# Minibinder mutations at an interface with tRNA-splicing endonuclease

The target is tRNA-splicing endonuclease.

Target sequence: MVKSKIMAIVINDKVLTEDSDAARELYIKSVFGKPIENKIQLSLIEAAFLLEKGRLDILDGKNRSYEFERFLKLAKRHEPNFWVRYRVYSDLRNRGYVVKTALKFGADFRVYDRGIKPGEDHAKWVAFPVSEGSTLTWHEFSAKNRVAHSTKKRLLICVVDDEGDVTYYEIRWKKP

Starting binder sequence: QEVLAVLEFSSRSPVKDKSPAPLPKGMSLIIKEIDTGEIREITEIRLKKDKKTGEYRNHFIATKLN

Backbone model:
């Protein structure tokens, strides 16, 4: 069996793939990243997931491959709370959900129901990863819930314990 | 009966006295744990002391409804 990894490089806070059909299939078949000309631009969290799965070979500025742990250190420098967010991203992807970043909408992720791709239907949830030992302010929680409500999505609080296991809580407003 | 710190929300500002705030008016939230179907709701507010600063904050506690 020929091991075929997609080559990619880090550019600032993103990862850019090579120009190849295999790279474009990340977007077309599996809904990772977004197309930039003939290449696919991946977020750091998408790139970390694909790296851990053995689907990417990400090179640094000296043409050396990132190991997963070294790539996590890079990602953590760019994005606070990266590990907690990554555990949620990875768990949802492993459960078969399409997950896209949603930081421009004031949420960590938007999550599509199983078997649903962007363009077929809207995302069902906005996800909010937290570590088990942390405390949210009511103000922060209310703001996230308001974003979910205003976009007609459900808020999903995703609690990551010390072992990296994720528990999911769906939030609904109780109204008369 | 499970009371988890992770399902606990602190107030933004510390309190000036040791009296807990009342439950938020008009804020009725149902919290469903997806994998089990268990339902939780904000049932009380407790005061907790920050060990580093000595300041007290209100913490909104979600407990299981059964």
């Amino acid at each position: 069996m020929v091991k075929s990894k997609i080559m990619a490089i880090v550019i600032n806070d993103k990862v850019l793939t090579e120009d190849s059909d295999a790279a474009r299939e990340l977007y077309i078949k599996s809904v990772f990243g977004k197309p930039i000309e003939n290449k696919i631009q991946l977020s750091l969290i998408e790139a970390a997931f694909l790296l851990e799965k053995g689907r990417l070979d990400i090179l640094d500025g000296k043409n050396r491959s990132y190991e997963f742990e070294r790539f996590l250190k890079l990602a953590k420098r760019h994005e606070p709370n990266f590990w907690v967010r990554y555990r949620v991203y990875s768990d949802l992807r492993n459960r078969g959900y399409v997950v896209k970043t949603a930081l421009k909408f004031g949420a960590d992720f938007r999550v599509y129901d199983r078997g649903i791709k962007p363009g077929e239907d809207h995302a069902k949830w906005v996800a909010f990863p937290v570590s088990e030992g942390s405390t949210l302010t009511w103000h922060e929680f209310s703001a996230k819930n308001r974003v979910a409500h205003s976009t007609k999505k459900r808020l999903l609080i995703c609690v990551v314990d010390d072992e990296g296991d994720v528990t999911y809580y769906e939030i609904r407003w109780k109204k008369p | 009966q499970e009371v988890l710190a992770v399902l606990e929300f602190s107030s933004r500002s510390p309190v000036k006295d040791k009296s807990p705030a009342p439950l938020p008016k008009g804020m009725s939230l149902i919290i469903k744990e997806i994998d089990t179907g268990e339902i939780r709701e904000i049932t009380e507010i407790r005061l907790k002391k920050d060990k580093k600063t000595g300041e007290y904050r209100n913490h909104f506690i979600a407990t299981k409804l059964n």

Every structure here, like every gain, loss or lack of change in binding, is computed rather than measured.

## The binder's first strand and the loop after it

Binder Ile30 pairs its backbone with target Arg172 and rests against target Arg172 and Lys174. What does p.Ile30Glu do?

Prediction: Computed binding stays about level, so the starting design remains the reference, the best design so far. Glu30 keeps the backbone pairing and forms salt bridges with both basic residues. However, binder Glu41 loses its bridge to target Lys174 and binder Leu29 leaves target Trp138, so gains and losses may cancel.

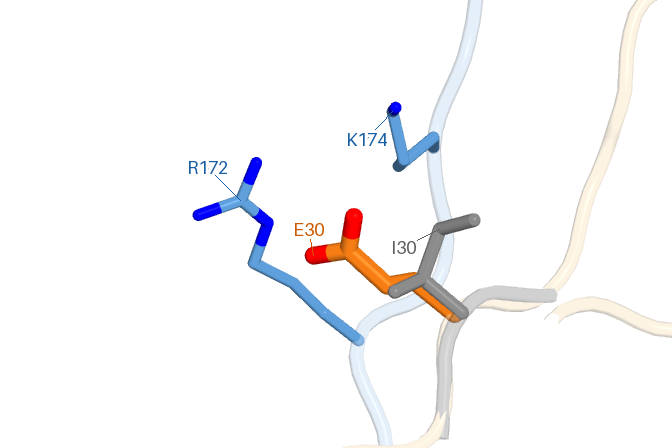
The p.Ile30Glu mutation beside target Arg172 and Lys174, with the old side chain gray, the new one orange and target residues blue. In every panel, a dashed line is a polar contact in that particular model; a bond that most other predictions lack is treated as absent in the text.

In the following loop, binder Ile34 makes a backbone hydrogen bond with target Tyr168 and lies against target Tyr168 and Glu170. How does p.Ile34Lys fare?

Prediction: This mutant is expected to be a weaker binder and is set aside. It cannot be placed reliably on the target, so its contacts are unknown. Possibly a branched hydrocarbon covers the tyrosine ring better than a flexible, charged chain does.

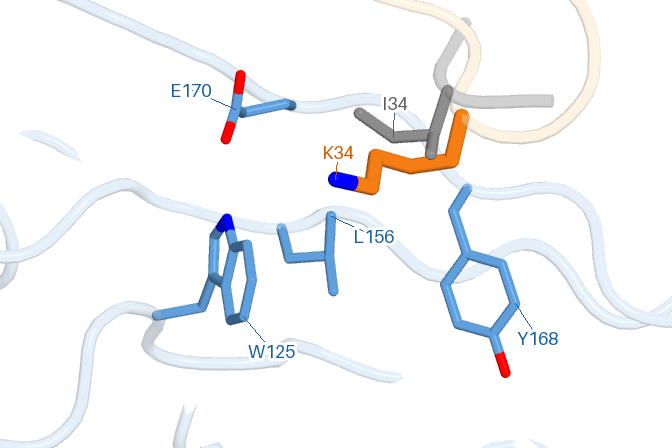
The p.Ile34Lys mutation with target Trp125, Leu156, Tyr168 and Glu170.

## The helix and a charged loop position

On the binder's helix, Phe9 touches target Leu136, Trp138 and Phe141. What follows from p.Phe9Ile?

Prediction: The mutant performs much like the reference in silico and is not kept. Ile9 reaches only target Phe141, while binder Val6 gains contact with target Tyr169. An aromatic ring appears dispensable at position 9.

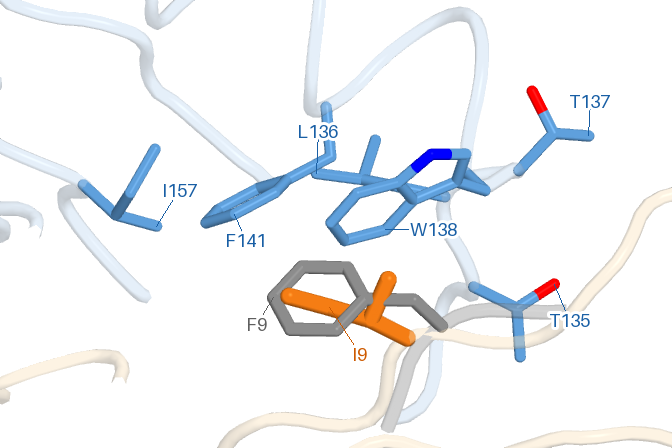
The p.Phe9Ile mutation among target residues including Leu136, Trp138 and Phe141.

Binder Asp35, in the loop after the first strand, forms a salt bridge with target Arg95. What is the effect of p.Asp35Ala?

Prediction: Computed binding hardly moves, and the reference stands. Alanine cannot form the bridge, which suggests that the charge pair adds little, although this mutant's modelled position is too uncertain to inspect.

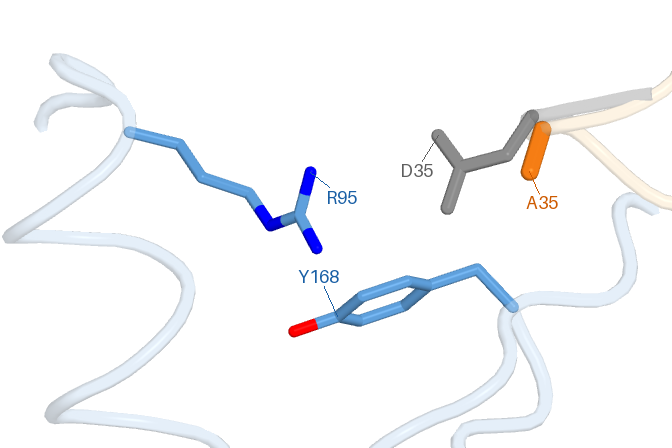
The p.Asp35Ala mutation near target Arg95 and Tyr168.

Back on the helix, binder Val6 contacts target Val159. How does p.Val6Phe compare?

Prediction: The mutation is predicted to stabilize the complex, and this mutant becomes the reference. Phe6 touches target Phe141, Ile157, Val159 and Tyr169, probably filling a hydrophobic hollow that valine is too short to occupy.

The binder also shifts. Its Phe9 trades target Trp138 and Phe141 for Glu132 and Val159, its Ser10 loses a backbone hydrogen bond to target Trp138, and its Leu23 settles against that tryptophan.

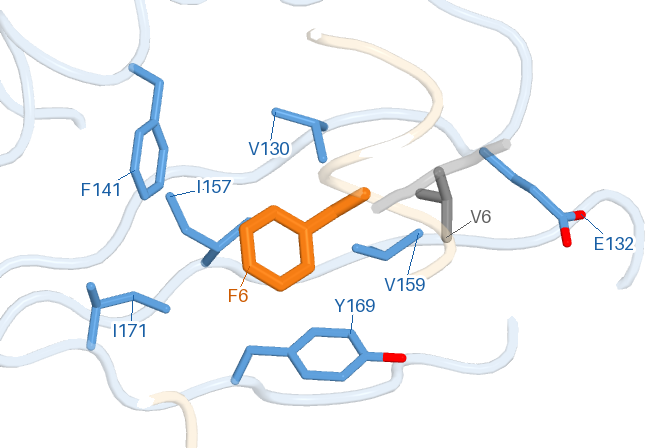
The p.Val6Phe mutation among target residues including Phe141, Ile157, Val159 and Tyr169.

## Both ends of the first strand

Binder Met27, just before the strand, now touches target Trp173 and Lys175, while binder Leu29 sits against target Trp138, Phe141 and Trp173. What happens when p.Met27Ile and p.Leu29Ala are combined?

Prediction: The double mutant underperforms in silico, and neither mutation is kept. Ile27 contacts target Trp138 instead, while Ala29 retains only target Phe141 and Trp173. The binder shifts again, reversing the contact changes just seen at its positions 9, 10 and 23. Losing leucine's bulk among aromatic rings is a plausible cause, but the effects of the two mutations cannot be separated.

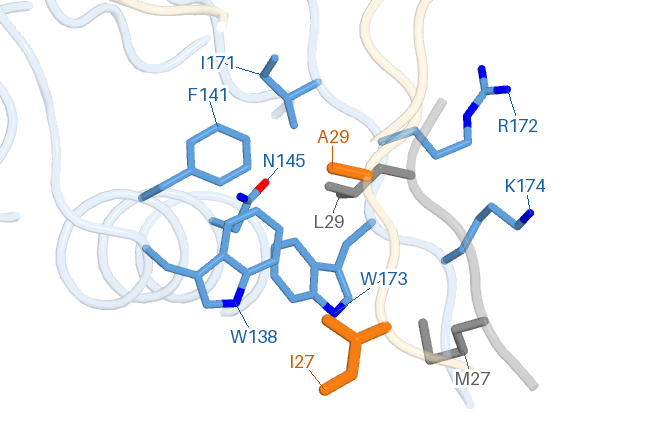
The p.Met27Ile and p.Leu29Ala mutations with target residues including Trp138, Phe141 and Trp173.

At the strand's other end, binder Glu33 lies against target Thr167 and Tyr169. What does p.Glu33Tyr do?

Prediction: Computed binding goes down sharply, so Glu33 stays. No dependable model of the complex emerges to explain the drop. One possibility is that a bulky, rigid ring does not fit beside the paired strands.

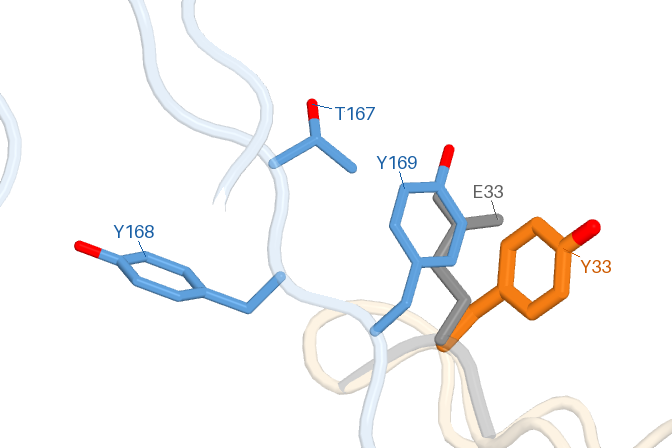
The p.Glu33Tyr mutation beside target Thr167, Tyr168 and Tyr169.

## The helix and nearby loops

Binder Glu2 has no lasting contact with the target, and binder Pro22 only grazes target Trp138. How does a mutant carrying p.Glu2Ser and p.Pro22Lys fare?

Prediction: It is predicted to bind better, and both mutations enter the reference. Ser2 hydrogen-bonds through its backbone to target Tyr169, while Lys22 still just brushes Trp138. Binder Phe9 exchanges target Val159 for Val130, and binder Leu29 gains target Ile171. The new bond and adjusted packing may both help, but neither mutation can be credited alone.

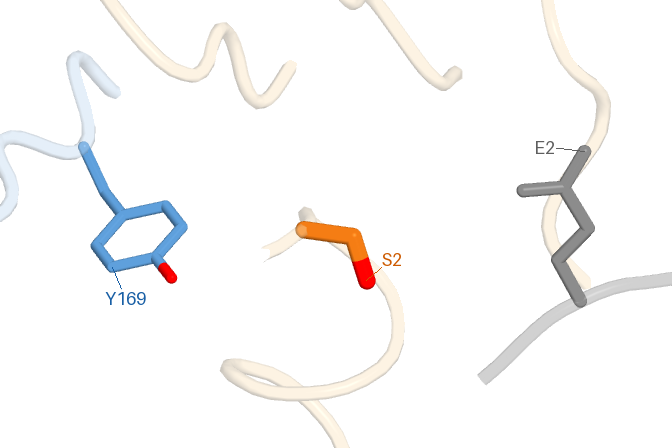
The p.Glu2Ser mutation near target Tyr169, with the old binder superimposed on the new pose.

In this reference, binder Ser10 makes only glancing contact with target Leu136. What comes of p.Ser10Leu?

Prediction: The mutant is expected to be a much stronger binder and takes over as the reference. Leu10 nestles against target Leu136 and Phe141, and binder Ser13 gains contact with target Thr137. Leucine likely buries nonpolar surface that serine leaves uncovered, one helical turn from binder Phe6. Its greater preference for helices may also contribute.

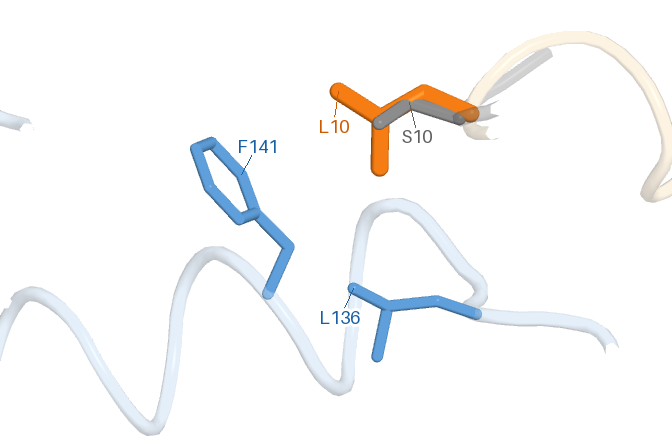
The p.Ser10Leu mutation with target Leu136 and Phe141.

## The other strands and the amino terminus

Arg40, on the binder's second strand, makes no consistent contact with the target. Does p.Arg40Tyr alter computed binding?

Prediction: There is no appreciable difference, and the reference is retained. Tyr40 does not engage the target either, presumably because this position lies too far away.

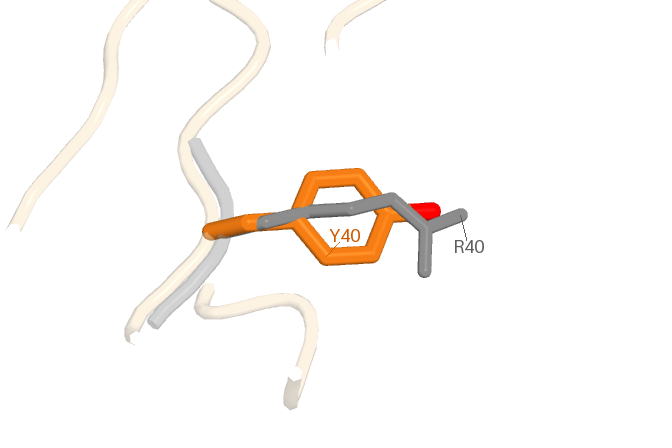
The p.Arg40Tyr mutation, with no target residue near enough to be drawn.

Binder Ser2 holds target Tyr169 through a backbone hydrogen bond. How does p.Ser2Lys compare?

Prediction: The complex is predicted to be about as stable as before, so Ser2 stays. Lys2 preserves the bond and also leans on the tyrosine. A bond made by the main chain can survive a change of side chain, which may explain the tolerance.

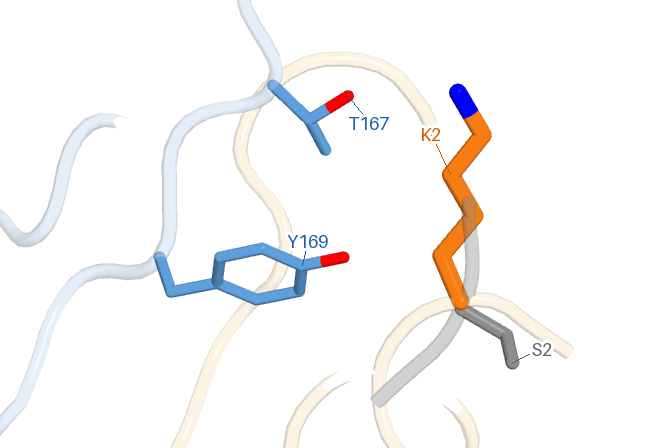
The p.Ser2Lys mutation near target Thr167 and Tyr169.

Phe60, on the binder's third strand, rests on target Trp138. What is the effect of p.Phe60Tyr?

Prediction: The mutant roughly matches the reference in silico and is not carried forward. Tyr60 meets the same tryptophan, suggesting that the ring provides the contact and the hydroxyl adds little.

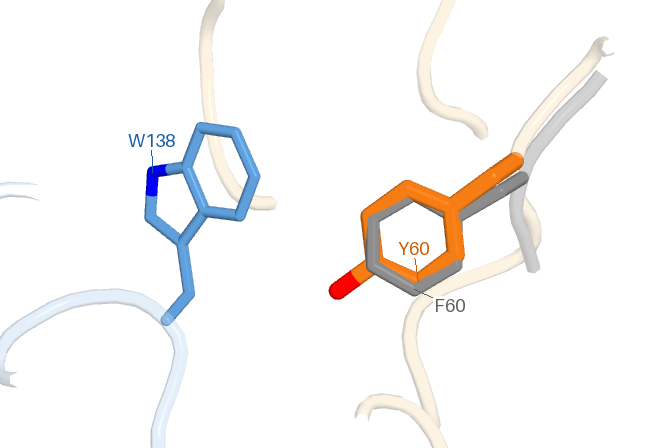
The p.Phe60Tyr mutation beside target Trp138.

## Side chains along the helix, strand and adjoining loop

Binder Phe9 now lies against target Val130, Glu132 and Leu136. What does p.Phe9Met do?

Prediction: Computed binding holds steady, and Phe9 remains. Met9 touches target Val130, Glu132 and Val159. Binder Phe6 picks up target Leu136, and binder Ser28 gains a hydrogen bond to the backbone of target Lys174. The flexible methionine seems to redistribute the packing without improving it.

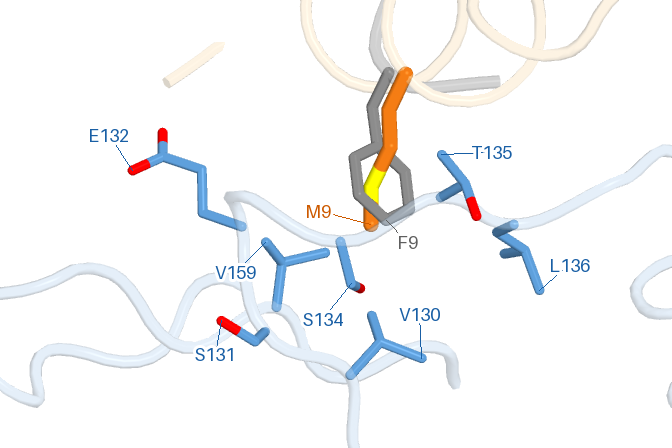
The p.Phe9Met mutation among target residues including Val130, Glu132, Leu136 and Val159.

Binder Glu33 still contacts target Thr167 and Tyr169. What follows from p.Glu33Ser?

Prediction: The mutant is expected to bind about equally well, leaving the reference in place. Ser33 keeps the contact with target Tyr169, and binder Gln1 now touches target Thr167. Since serine is tolerated, the earlier tyrosine result more likely reflects bulk than loss of negative charge.

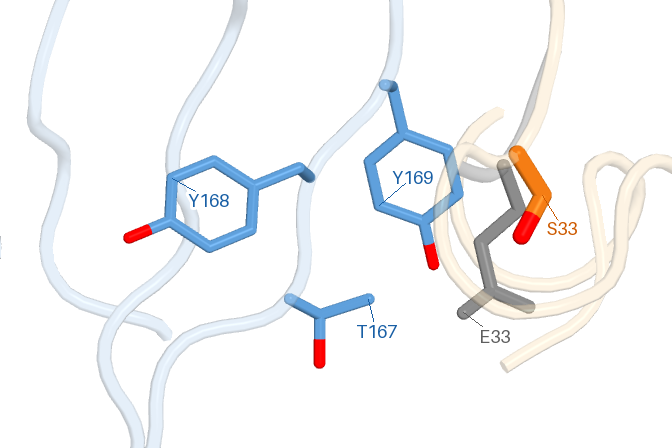
The p.Glu33Ser mutation beside target Thr167, Tyr168 and Tyr169.

With binder Phe9 against target Val130, Glu132 and Leu136, how does adding a hydroxyl through p.Phe9Tyr play out?

Prediction: Modelled stability is essentially unchanged, and the mutation is not adopted. Tyr9 keeps those contacts and adds a hydrogen bond to the backbone of target Ser131. That bond may only repay the cost of taking the hydroxyl out of water.

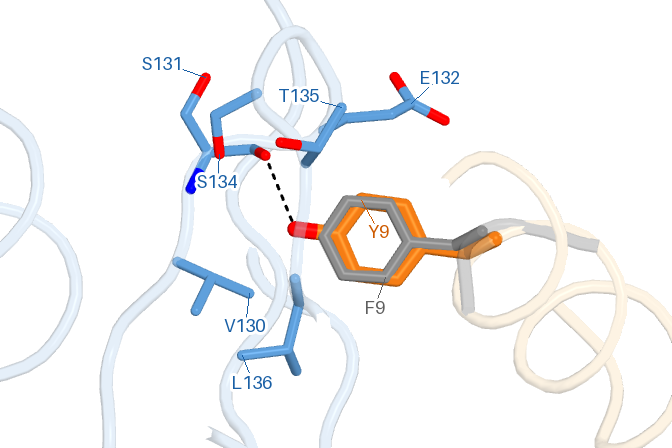
The p.Phe9Tyr mutation among target residues including Val130, Ser131, Glu132 and Leu136.

Binder Asp35 still forms its salt bridge with target Arg95. What happens when p.Asp35Arg reverses the charge?

Prediction: Computed binding is about the same, and the reference keeps Asp35. The bridge disappears, and Arg35 finds no stable partner on the target. Together with the alanine result, this suggests that the bridge contributes little, perhaps because water competes for both charges.

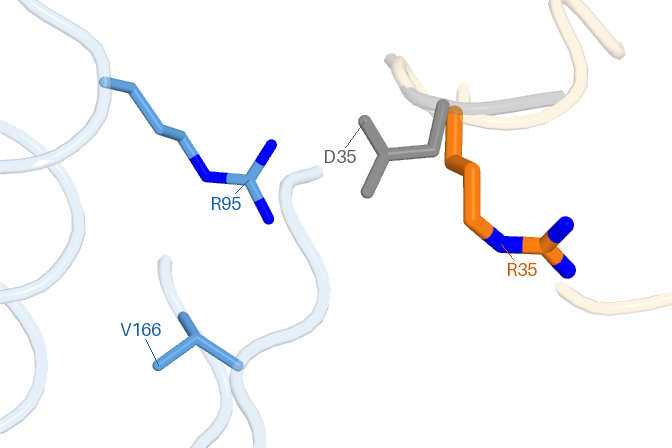
The p.Asp35Arg mutation near target Arg95 and Val166.

## The interface as a whole

The best design in the series carries p.Glu2Ser, p.Val6Phe, p.Ser10Leu and p.Pro22Lys. It is predicted to bind far better than the starting design, and its interface is modelled with confidence.

Final binder sequence: QSVLAFLEFLSRSPVKDKSPAKLPKGMSLIIKEIDTGEIREITEIRLKKDKKTGEYRNHFIATKLN

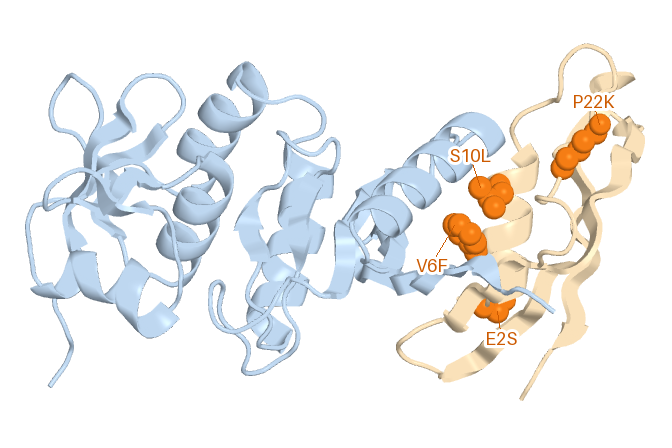
The whole final complex, with the target pale blue, the binder pale orange and side chains that differ from the start shown as orange spheres.

The predictions favor large hydrophobic side chains on the inward face of the binder's helix: phenylalanine at position 6 against target Phe141, Ile157, Val159 and Tyr169, and leucine at position 10 against target Leu136 and Phe141. Binder Ser2 and Lys22 are favored as a pair, with lysine serving equally at position 2.

Beside the helix, the modelled interface rests on backbone hydrogen bonds from binder positions 28, 30, 32 and 34 to target Lys174, Arg172, Glu170 and Tyr168. Nonpolar binder residues Leu29, Ile31 and Ile34 accompany this pairing, while binder Leu23 and an aromatic ring at position 60 help cover target Trp138.

The predictions argue against a bulky tyrosine at binder position 33, lysine at 34, and isoleucine at 27 combined with alanine at 29. They allow latitude at positions 35 and 40, and accept several sizeable, largely nonpolar side chains at 9. Extra salt bridges at 30 or an extra hydrogen bond at 9 bring no clear computed benefit, so the clearest preference is for fuller coverage of the hydrophobic surface around target Phe141, with the strand pairing left intact.